# Stepwise substitutions in a nanobody against a chelicerate Ig-like domain

Target, an Ig-like domain-containing protein from Chelicerata: MNLPCDIQSTIPDDEVYLVLWYKDEIAMPIYSLDARRGKLGQARHASSEELTGRSFFSAKEHPAVLQIDRISLDDEGIYRCRVDFKKARTRHSAILVTVVGK

Starting nanobody, numbered sequentially along the chain: QVQLVQSGGGLVQAGGSLRLSCAASVRLSSLLLMGWYRQAPGKQRELVADINDEGNPLYADSGKGRFTISRDNAKNTVYLQMNRLKPEDTAVYYCHALFKRDLFSSAWGQGTQVTVSS

Modelled complex:
């Protein structure tokens, strides 16, 4: 499944600082893109144990996309994307995922 | 390891104000995010507000316009000012900090009861 997140700033010459993905109301992130030490192309990606090996956040697309493969019923819920910028205010968005069948 | 010590809270009438404090046992510069979650009886814990290491705040809709989060690096403390409190704000408020070096590690405070009477 592909979860969109808009990481484009409304401010010229701004940069993404950090992207954090959350599921439901759990305070610990499930995926991180860490651009604190460089540009977006040099950012570090990391995922929770549950997403390791089956997830990737692609920042090359517009909007950017969290890809999650091999979906099961355990993957349904509310996914929240948090984007911190160097200049603009933090953006957040939510996506409800329902897994059908089986 | 990292300890978060909460203070403030208590009983207040609707329309009143409270200020919550959360003191960290480490410099705030080692933490990426600090903020509060709250849990009312029979409900899931939910984000109230947080502030990142650059001082940029994020507010949940429930307290937007009424709550202000701020940080004091010298005291290693983050504050949540809650104004125009409503009975719906009654909950246990938990301070939370996300670590800068490992974004999959965090710490919780002990919890602070906030009770808003009508």
């Amino acid at each position: 499944m592909n979860l969109p997140c808009d990481i484009q700033s409304t401010i010229p010459d701004d940069e993404v600082y950090l992207v954090l993905w959350y599921k439901d109301e759990i305070a610990m992130p499930i995926y991180s893109l860490d651009a604190r030490r460089g540009k977006l192309g040099q950012a570090r990606h990391a995922s929770s144990e549950e997403l390791t090996g089956r997830s990737f956040f692609s920042a090359k697309e517009h909007p950017a996309v969290l890809q999650i493969d091999r979906i099961s019923l355990d993957d349904e819920g509310i996914y929240r994307c948090r984007v911190d910028f160097k200049k603009a205010r933090t953006r957040h968005s939510a996506i409800l995922v329902t897994v059908v069948g089986k | 390891q990292v300890q978060l010590v909460q203070s403030g809270g208590g009983l207040v009438q609707a329309g009143g104000s409270l200020r919550l404090s959360c003191a960290a046992s480490v410099r705030l510069s080692s933490l990426l995010l600090m903020g509060w979650y709250r849990q009312a009886p029979g409900k899931q814990r939910e984000l109230v507000a947080d502030i990142n290491d650059e001082g940029n705040p994020l507010y949940a809709d429930s307290g937007k316009g009424r709550f202000t989060i701020s940080r004091d690096n010298a005291k290693n403390t983050v504050y949540l000012q809650m104004n125009r409190l409503k009975p719906e704000d009654t909950a246990v408020y938990y301070c939370h900090a996300l670590f800068k070096r490992d974004l999959f590690s965090s710490a919780w405070g002990q919890g602070t009861q906030v009770t808003v009477s009508s």

All structures and outcomes here were computed by structure prediction, and none was measured in an assay.

## Step 1: L98→W

In the binder's CDR3, L98 rested against target P29. Following L98→W, the binder was predicted to bind much less tightly than the starting design, which remained the current lead. Tryptophan reached target M28 as well as P29, but binder L58 and H96 lost contacts, suggesting that the bulky ring disturbed the fit.

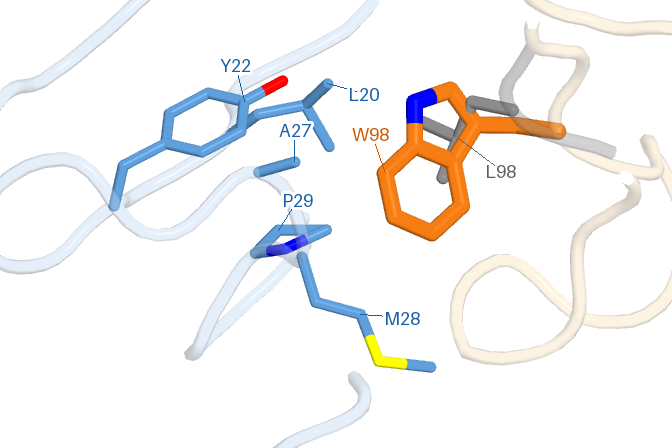
L98→W near target A27, M28 and P29, with the old side chain gray, the new one orange and target residues blue. The close-ups each come from a single predicted structure, whose polar contacts are dashed; the discussion ignores those that don't recur across predictions.

## Step 2: N56→S and K100→V

N56 in CDR2 grazed target F85, A88 and T90, while K100 in CDR3 made a backbone hydrogen bond to target R36. Grafting both substitutions onto the current lead loosened its predicted grip. Serine found no steady partner, and the R36 hydrogen bond disappeared. That loss may have outweighed new contacts elsewhere, including a salt bridge from binder D53 to R36.

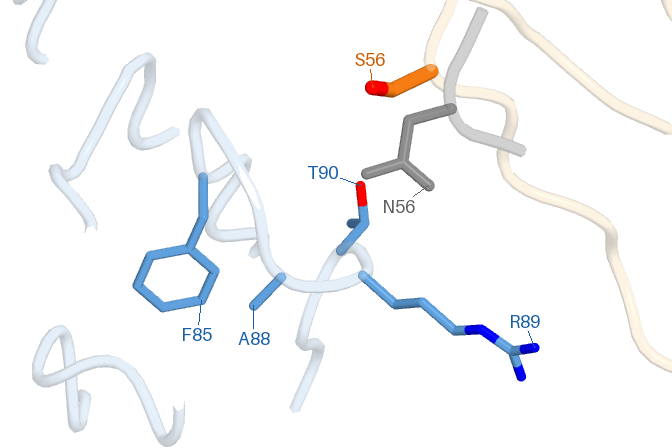
N56→S beside target F85, A88, R89 and T90.

## Step 3: L32→I and E54→P

L32 in CDR1 lay against target L18, and E54 in CDR2 against target Y17. For the binder carrying both substitutions, modelled association was disfavored relative to the current lead. Both contacts survived and isoleucine also reached Y17, but binder D53 stopped packing there. The more constrained residues may have shifted the loops.

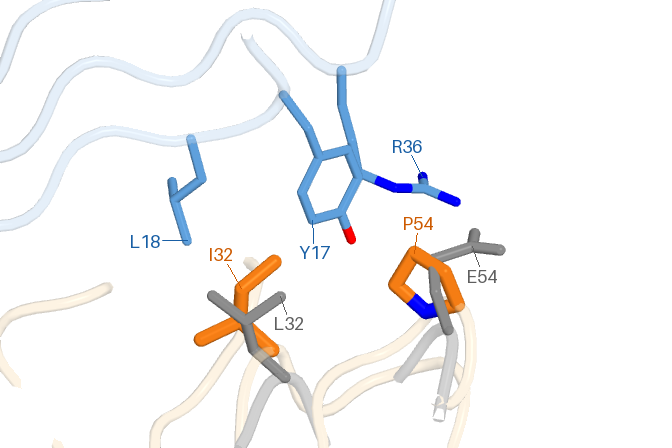
L32→I and E54→P near target Y17, L18 and R36.

## Step 4: L33→I

L33 in CDR1 leaned on target R82. The complex with the L33→I variant was predicted to be tighter, making it the current lead. Isoleucine kept the contact, and binder N56 gained one with target R89. Since the side chain stayed hydrophobic and the same size, its branching probably suited the site better.

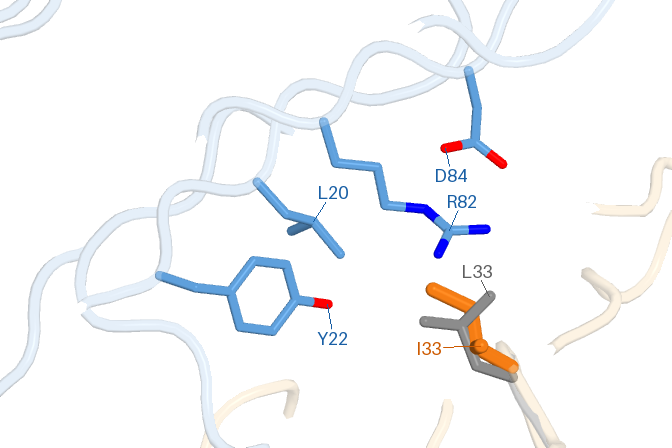
L33→I among target L20, Y22, R82 and D84.

## Step 5: N56→S

Binder N56 now hydrogen-bonded to the backbone of target A88 and lay against R89. Following N56→S, the binder was expected to bind about as tightly as the current lead, which was retained. Serine bonded to target T90 instead, apparently an even trade. This pointed toward K100→V as the liability in step 2, although the background differed.

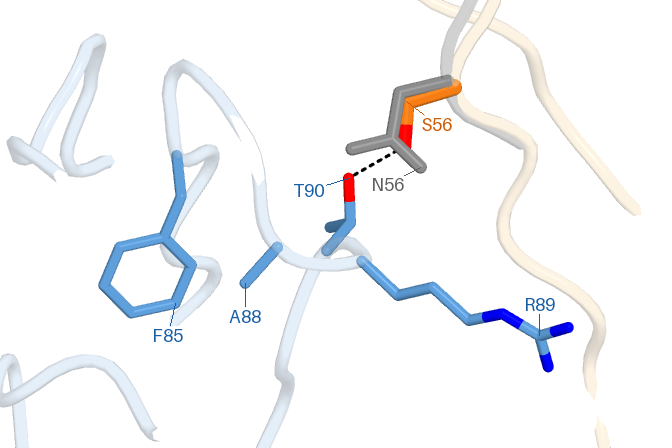
N56→S near target A88, R89 and T90.

## Step 6: L103→W and F104→Y

In CDR3, L103 only brushed the target, whereas F104 nestled against target P29, I30, A46, S47 and S48. Grafting in both substitutions greatly loosened the predicted grip. Tryptophan reached target S32 and D34, but tyrosine left the phenylalanine's site, and binder K100 lost its bond to target R36. Either the added bulk or the hydroxyl could have displaced the loop.

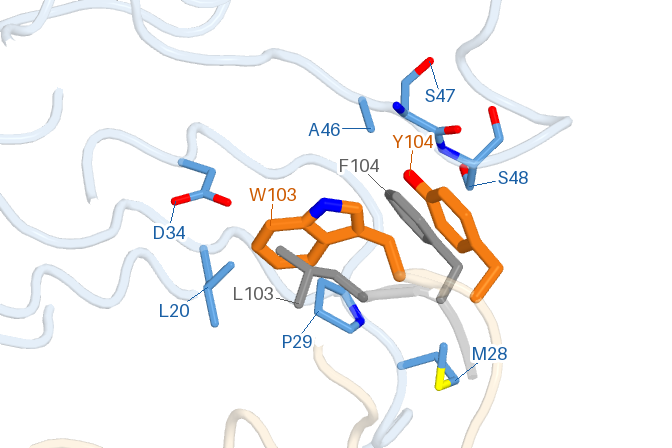
L103→W and F104→Y with target P29, D34 and A46 to S48.

## Step 7: S105→A and S106→G

Both CDR3 serines skimmed target M28. With these substitutions, modelled association was favored, and the variant became the current lead. The new residues remained peripheral, but binder F104 gained contact with target Y31. Smaller side chains and glycine's flexibility may have let the loop settle more closely.

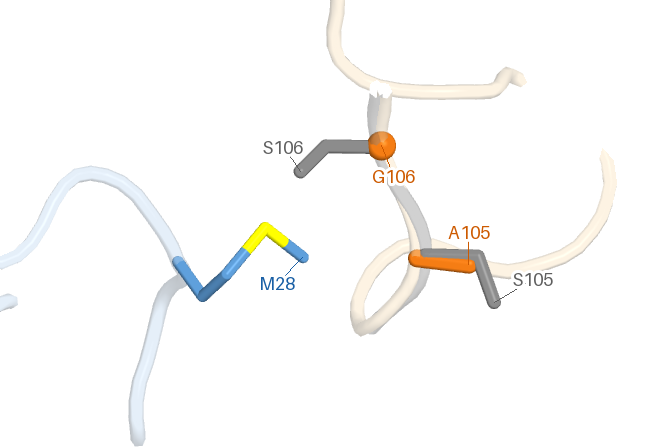
S105→A and S106→G beside target M28.

## Step 8: I33→Q and G106→D

Binder I33 contacted target R82, and G106 grazed target M28. The variant's complex was predicted to be far weaker than the current lead's. No reliable binding orientation emerged, so contacts could not explain the result. Placing polar glutamine at a packing position or replacing the flexible glycine might each have been responsible.

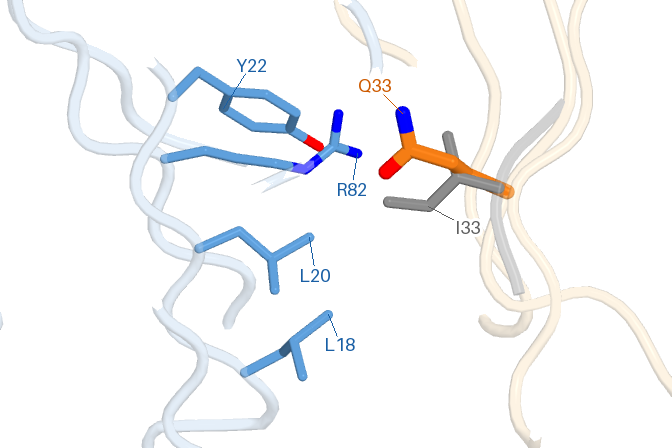
I33→Q, laid onto the earlier design's pose, near target L20, Y22 and R82.

## Step 9: I33→Y and P57→S

Binder I33 sat against target R82, while P57 in CDR2 lightly touched target T90. Following these substitutions, the binder was predicted to bind much less tightly. Tyrosine added packing with target L20 and hydrogen bonds to R82 and D84, yet binder D53 and N56 lost contacts and serine made no steady one. The large ring or the missing proline may have unsettled CDR2.

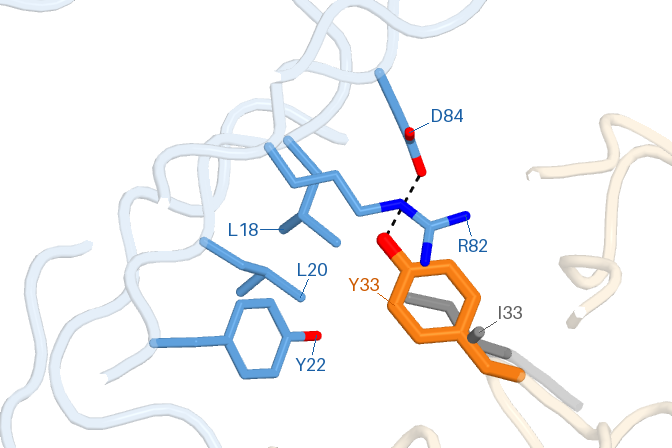
I33→Y among target L20, Y22, R82 and D84.

## Step 10: N56→G and L103→P

Binder N56 engaged target A88 and R89, and L103 now rested on target D34. Grafting in this pair weakened the computed grip. Glycine had no lasting contact, proline only skirted the surface, and binder K100 sat close to the similarly positive target R36. Lost contacts and charge repulsion could both have contributed.

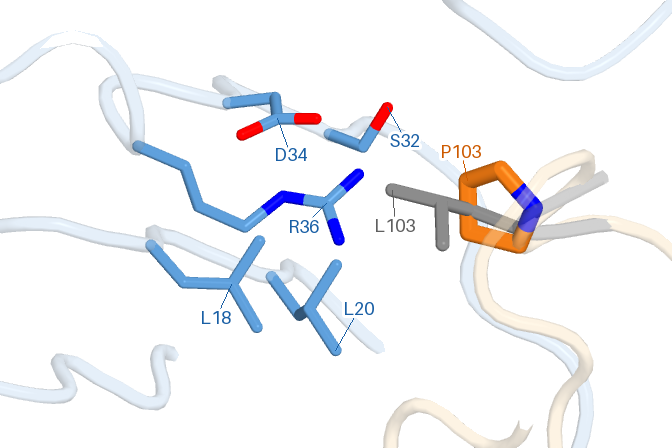
L103→P near target S32, D34 and R36.

## Step 11: I33→A and N52→R

Binder I33 packed against target R82, and N52 in CDR2 hydrogen-bonded to target D84. For this variant, modelled association was strongly disfavored. Alanine lost the R82 contact, arginine lay against target Y22 instead of bonding to D84, and binder D53 and E54 let go of target Y17. The pair seemed to have dislodged CDR2.

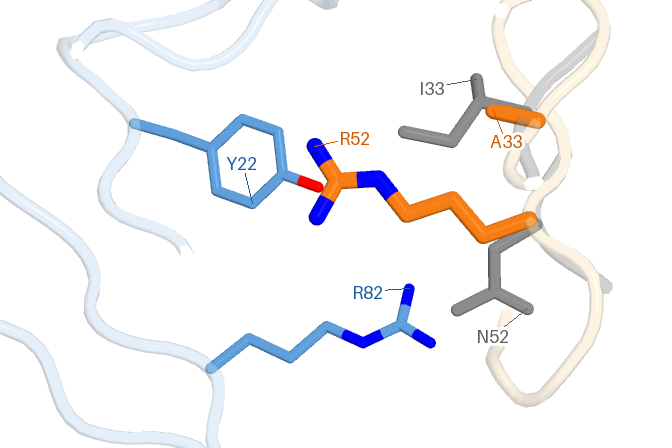
N52→R and I33→A near target Y22 and R82, with the old binder laid onto the new pose.

## Step 12: L32→A and E54→R

Binder L32 touched target L18, while E54 both packed against and hydrogen-bonded to target Y17. The variant's complex was predicted to be tighter, and it became the current lead. Arginine stayed on Y17 and extended to target K86, bonding to its backbone. Alanine gave up L18 and binder N56 lost its A88 and R89 contacts, while L103 gained target R36. Arginine's reach was a plausible benefit, though neither substitution was tested alone.

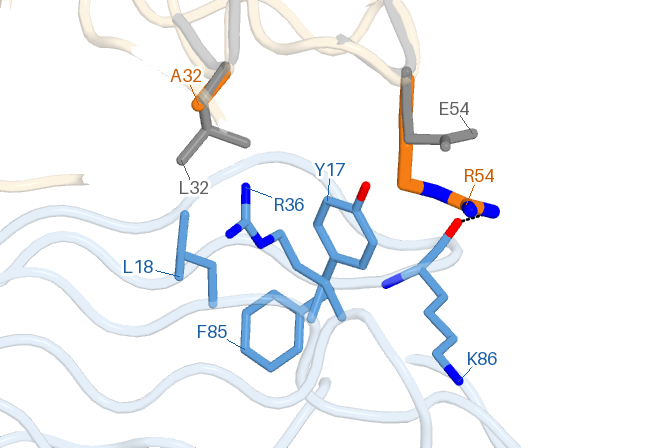
E54→R and L32→A near target Y17, L18, R36 and K86.

## Step 13: D53→F and P57→F

In CDR2, D53 lay against target Y17 and hydrogen-bonded to it, while P57 brushed target T90. Following both substitutions, the binder was expected to bind far less tightly. F53 contacted target Y17 and R36 but could not supply the hydrogen bond, F57 stayed marginal, and binder R54 lost target K86. Aromatic packing apparently could not replace these polar interactions.

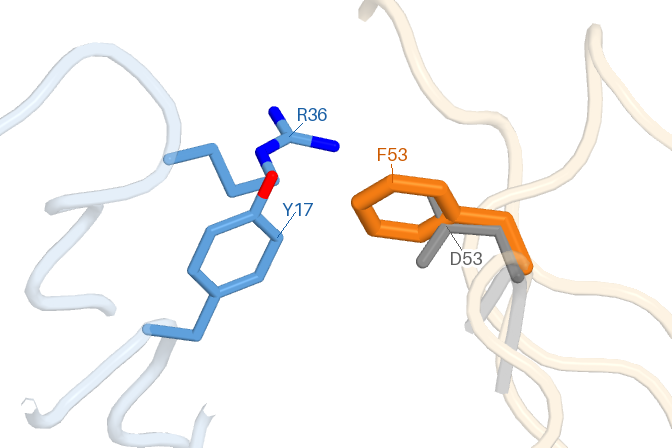
D53→F beside target Y17 and R36.

## Step 14: N52→Q and L103→F

Binder N52 bonded to target D84, and L103 leaned on target R36. Grafting in the pair sharply loosened the predicted grip. Phenylalanine spread across target L18, L20, S32, D34 and R36, but glutamine lost the D84 bond. That bond may have required asparagine's shorter length, although the new ring could also have been unfavorable.

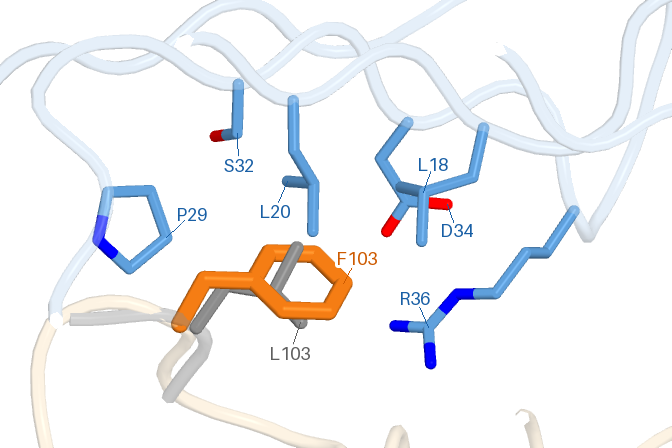
L103→F among target L18, L20, S32, D34 and R36.

## Step 15: A105→K

Binder A105 made only glancing contact with target M28. With A105→K, modelled association was on par with the current lead, which was kept. Lysine was just as detached, suggesting that this side chain pointed largely into solvent.

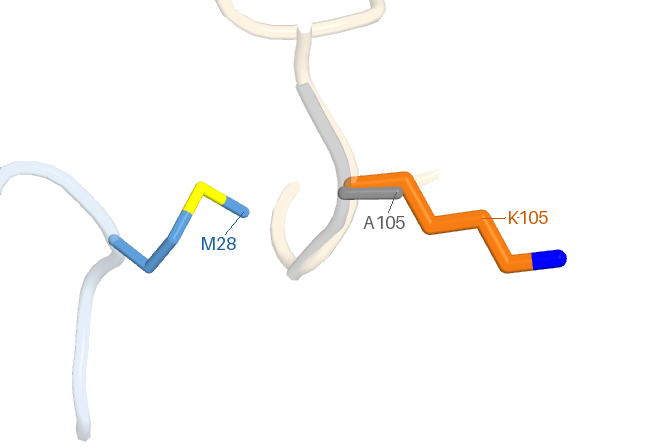
A105→K beside target M28.

## Step 16: N52→K and L98→I

Binder N52 hydrogen-bonded to target D84, and L98 contacted target P29. The variant's complex was predicted to be much weaker. Isoleucine touched target M28 and P29, while lysine formed a salt bridge with D84 and a hydrogen bond to T90. However, lysine also approached the positive target R82, and binder D53 and R54 lost target Y17. Repulsion and a displaced CDR2 probably outweighed the gains.

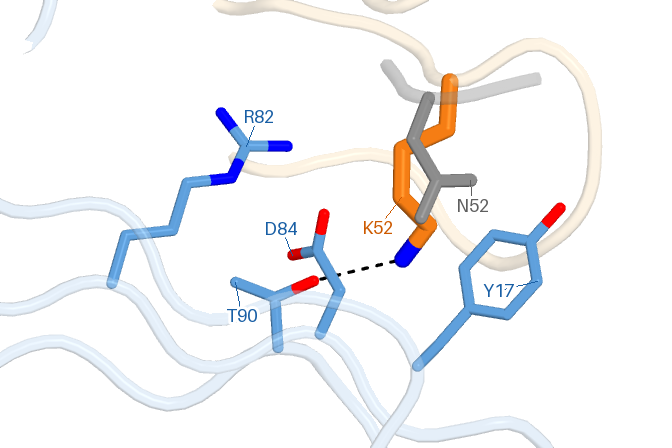
N52→K among target Y17, R82, D84 and T90.

## Step 17: Y59→L and A105→L

Y59 in CDR2 grazed target H92, as binder A105 did target M28. Following both substitutions, the binder was predicted to bind about as tightly as the current lead, which stayed in place. L59 made no steady contact and L105 remained peripheral, consistent with neither side chain contributing much.

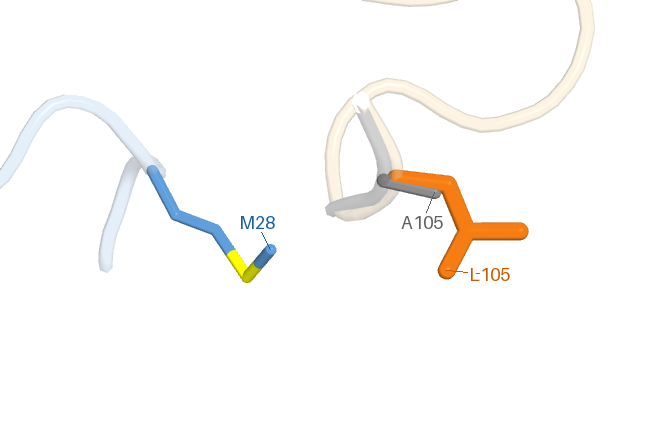
A105→L beside target M28.

## The resulting design

The best design came from step 12 and carried L32→A, L33→I, E54→R, S105→A and S106→G. It was predicted to bind far better than the starting nanobody, with a confidently modelled interface.

Final sequence: QVQLVQSGGGLVQAGGSLRLSCAASVRLSSLAIMGWYRQAPGKQRELVADINDRGNPLYADSGKGRFTISRDNAKNTVYLQMNRLKPEDTAVYYCHALFKRDLFAGAWGQGTQVTVSS

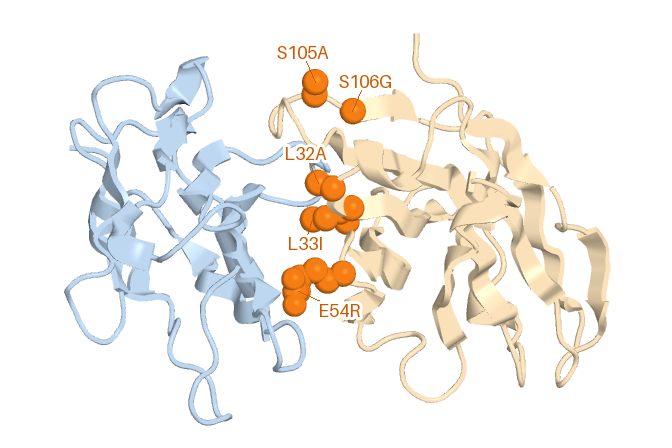
The final complex, with the target pale blue, the binder pale orange and side chains that differ from the start as orange spheres.

## What this target wants from a binder

The predictions favored compact, hydrophobic isoleucine at binder position 33, against target R82. In CDR2 they favored short polar residues, with N52 bonding to target D84 and D53 to Y17, alongside a long arginine at 54 reaching the backbone of target K86. Every variant with a longer residue at 52 fared far worse, though each carried a second substitution.

In CDR3, the favored design placed L98 on target P29, K100 and L103 at target R36, and F104 across target P29 to S32 and A46 to S48, with glycine at 106. Binder D50 formed a salt bridge with target R82, L58 covered target T90 and H92, and Y37, H96 and W108 met target A27, but these residues were never varied. Binder position 105 tolerated varied side chains, 56 accepted serine, and 59 appeared to accept leucine.

The predictions argued against tryptophan at binder position 98 and, less directly, against bulky rings at 33, 53 and 103 or replacing F104. Added contacts often came at the expense of existing ones, and the favored substitutions preserved the hold on target Y17, R82, D84 and the patch around P29.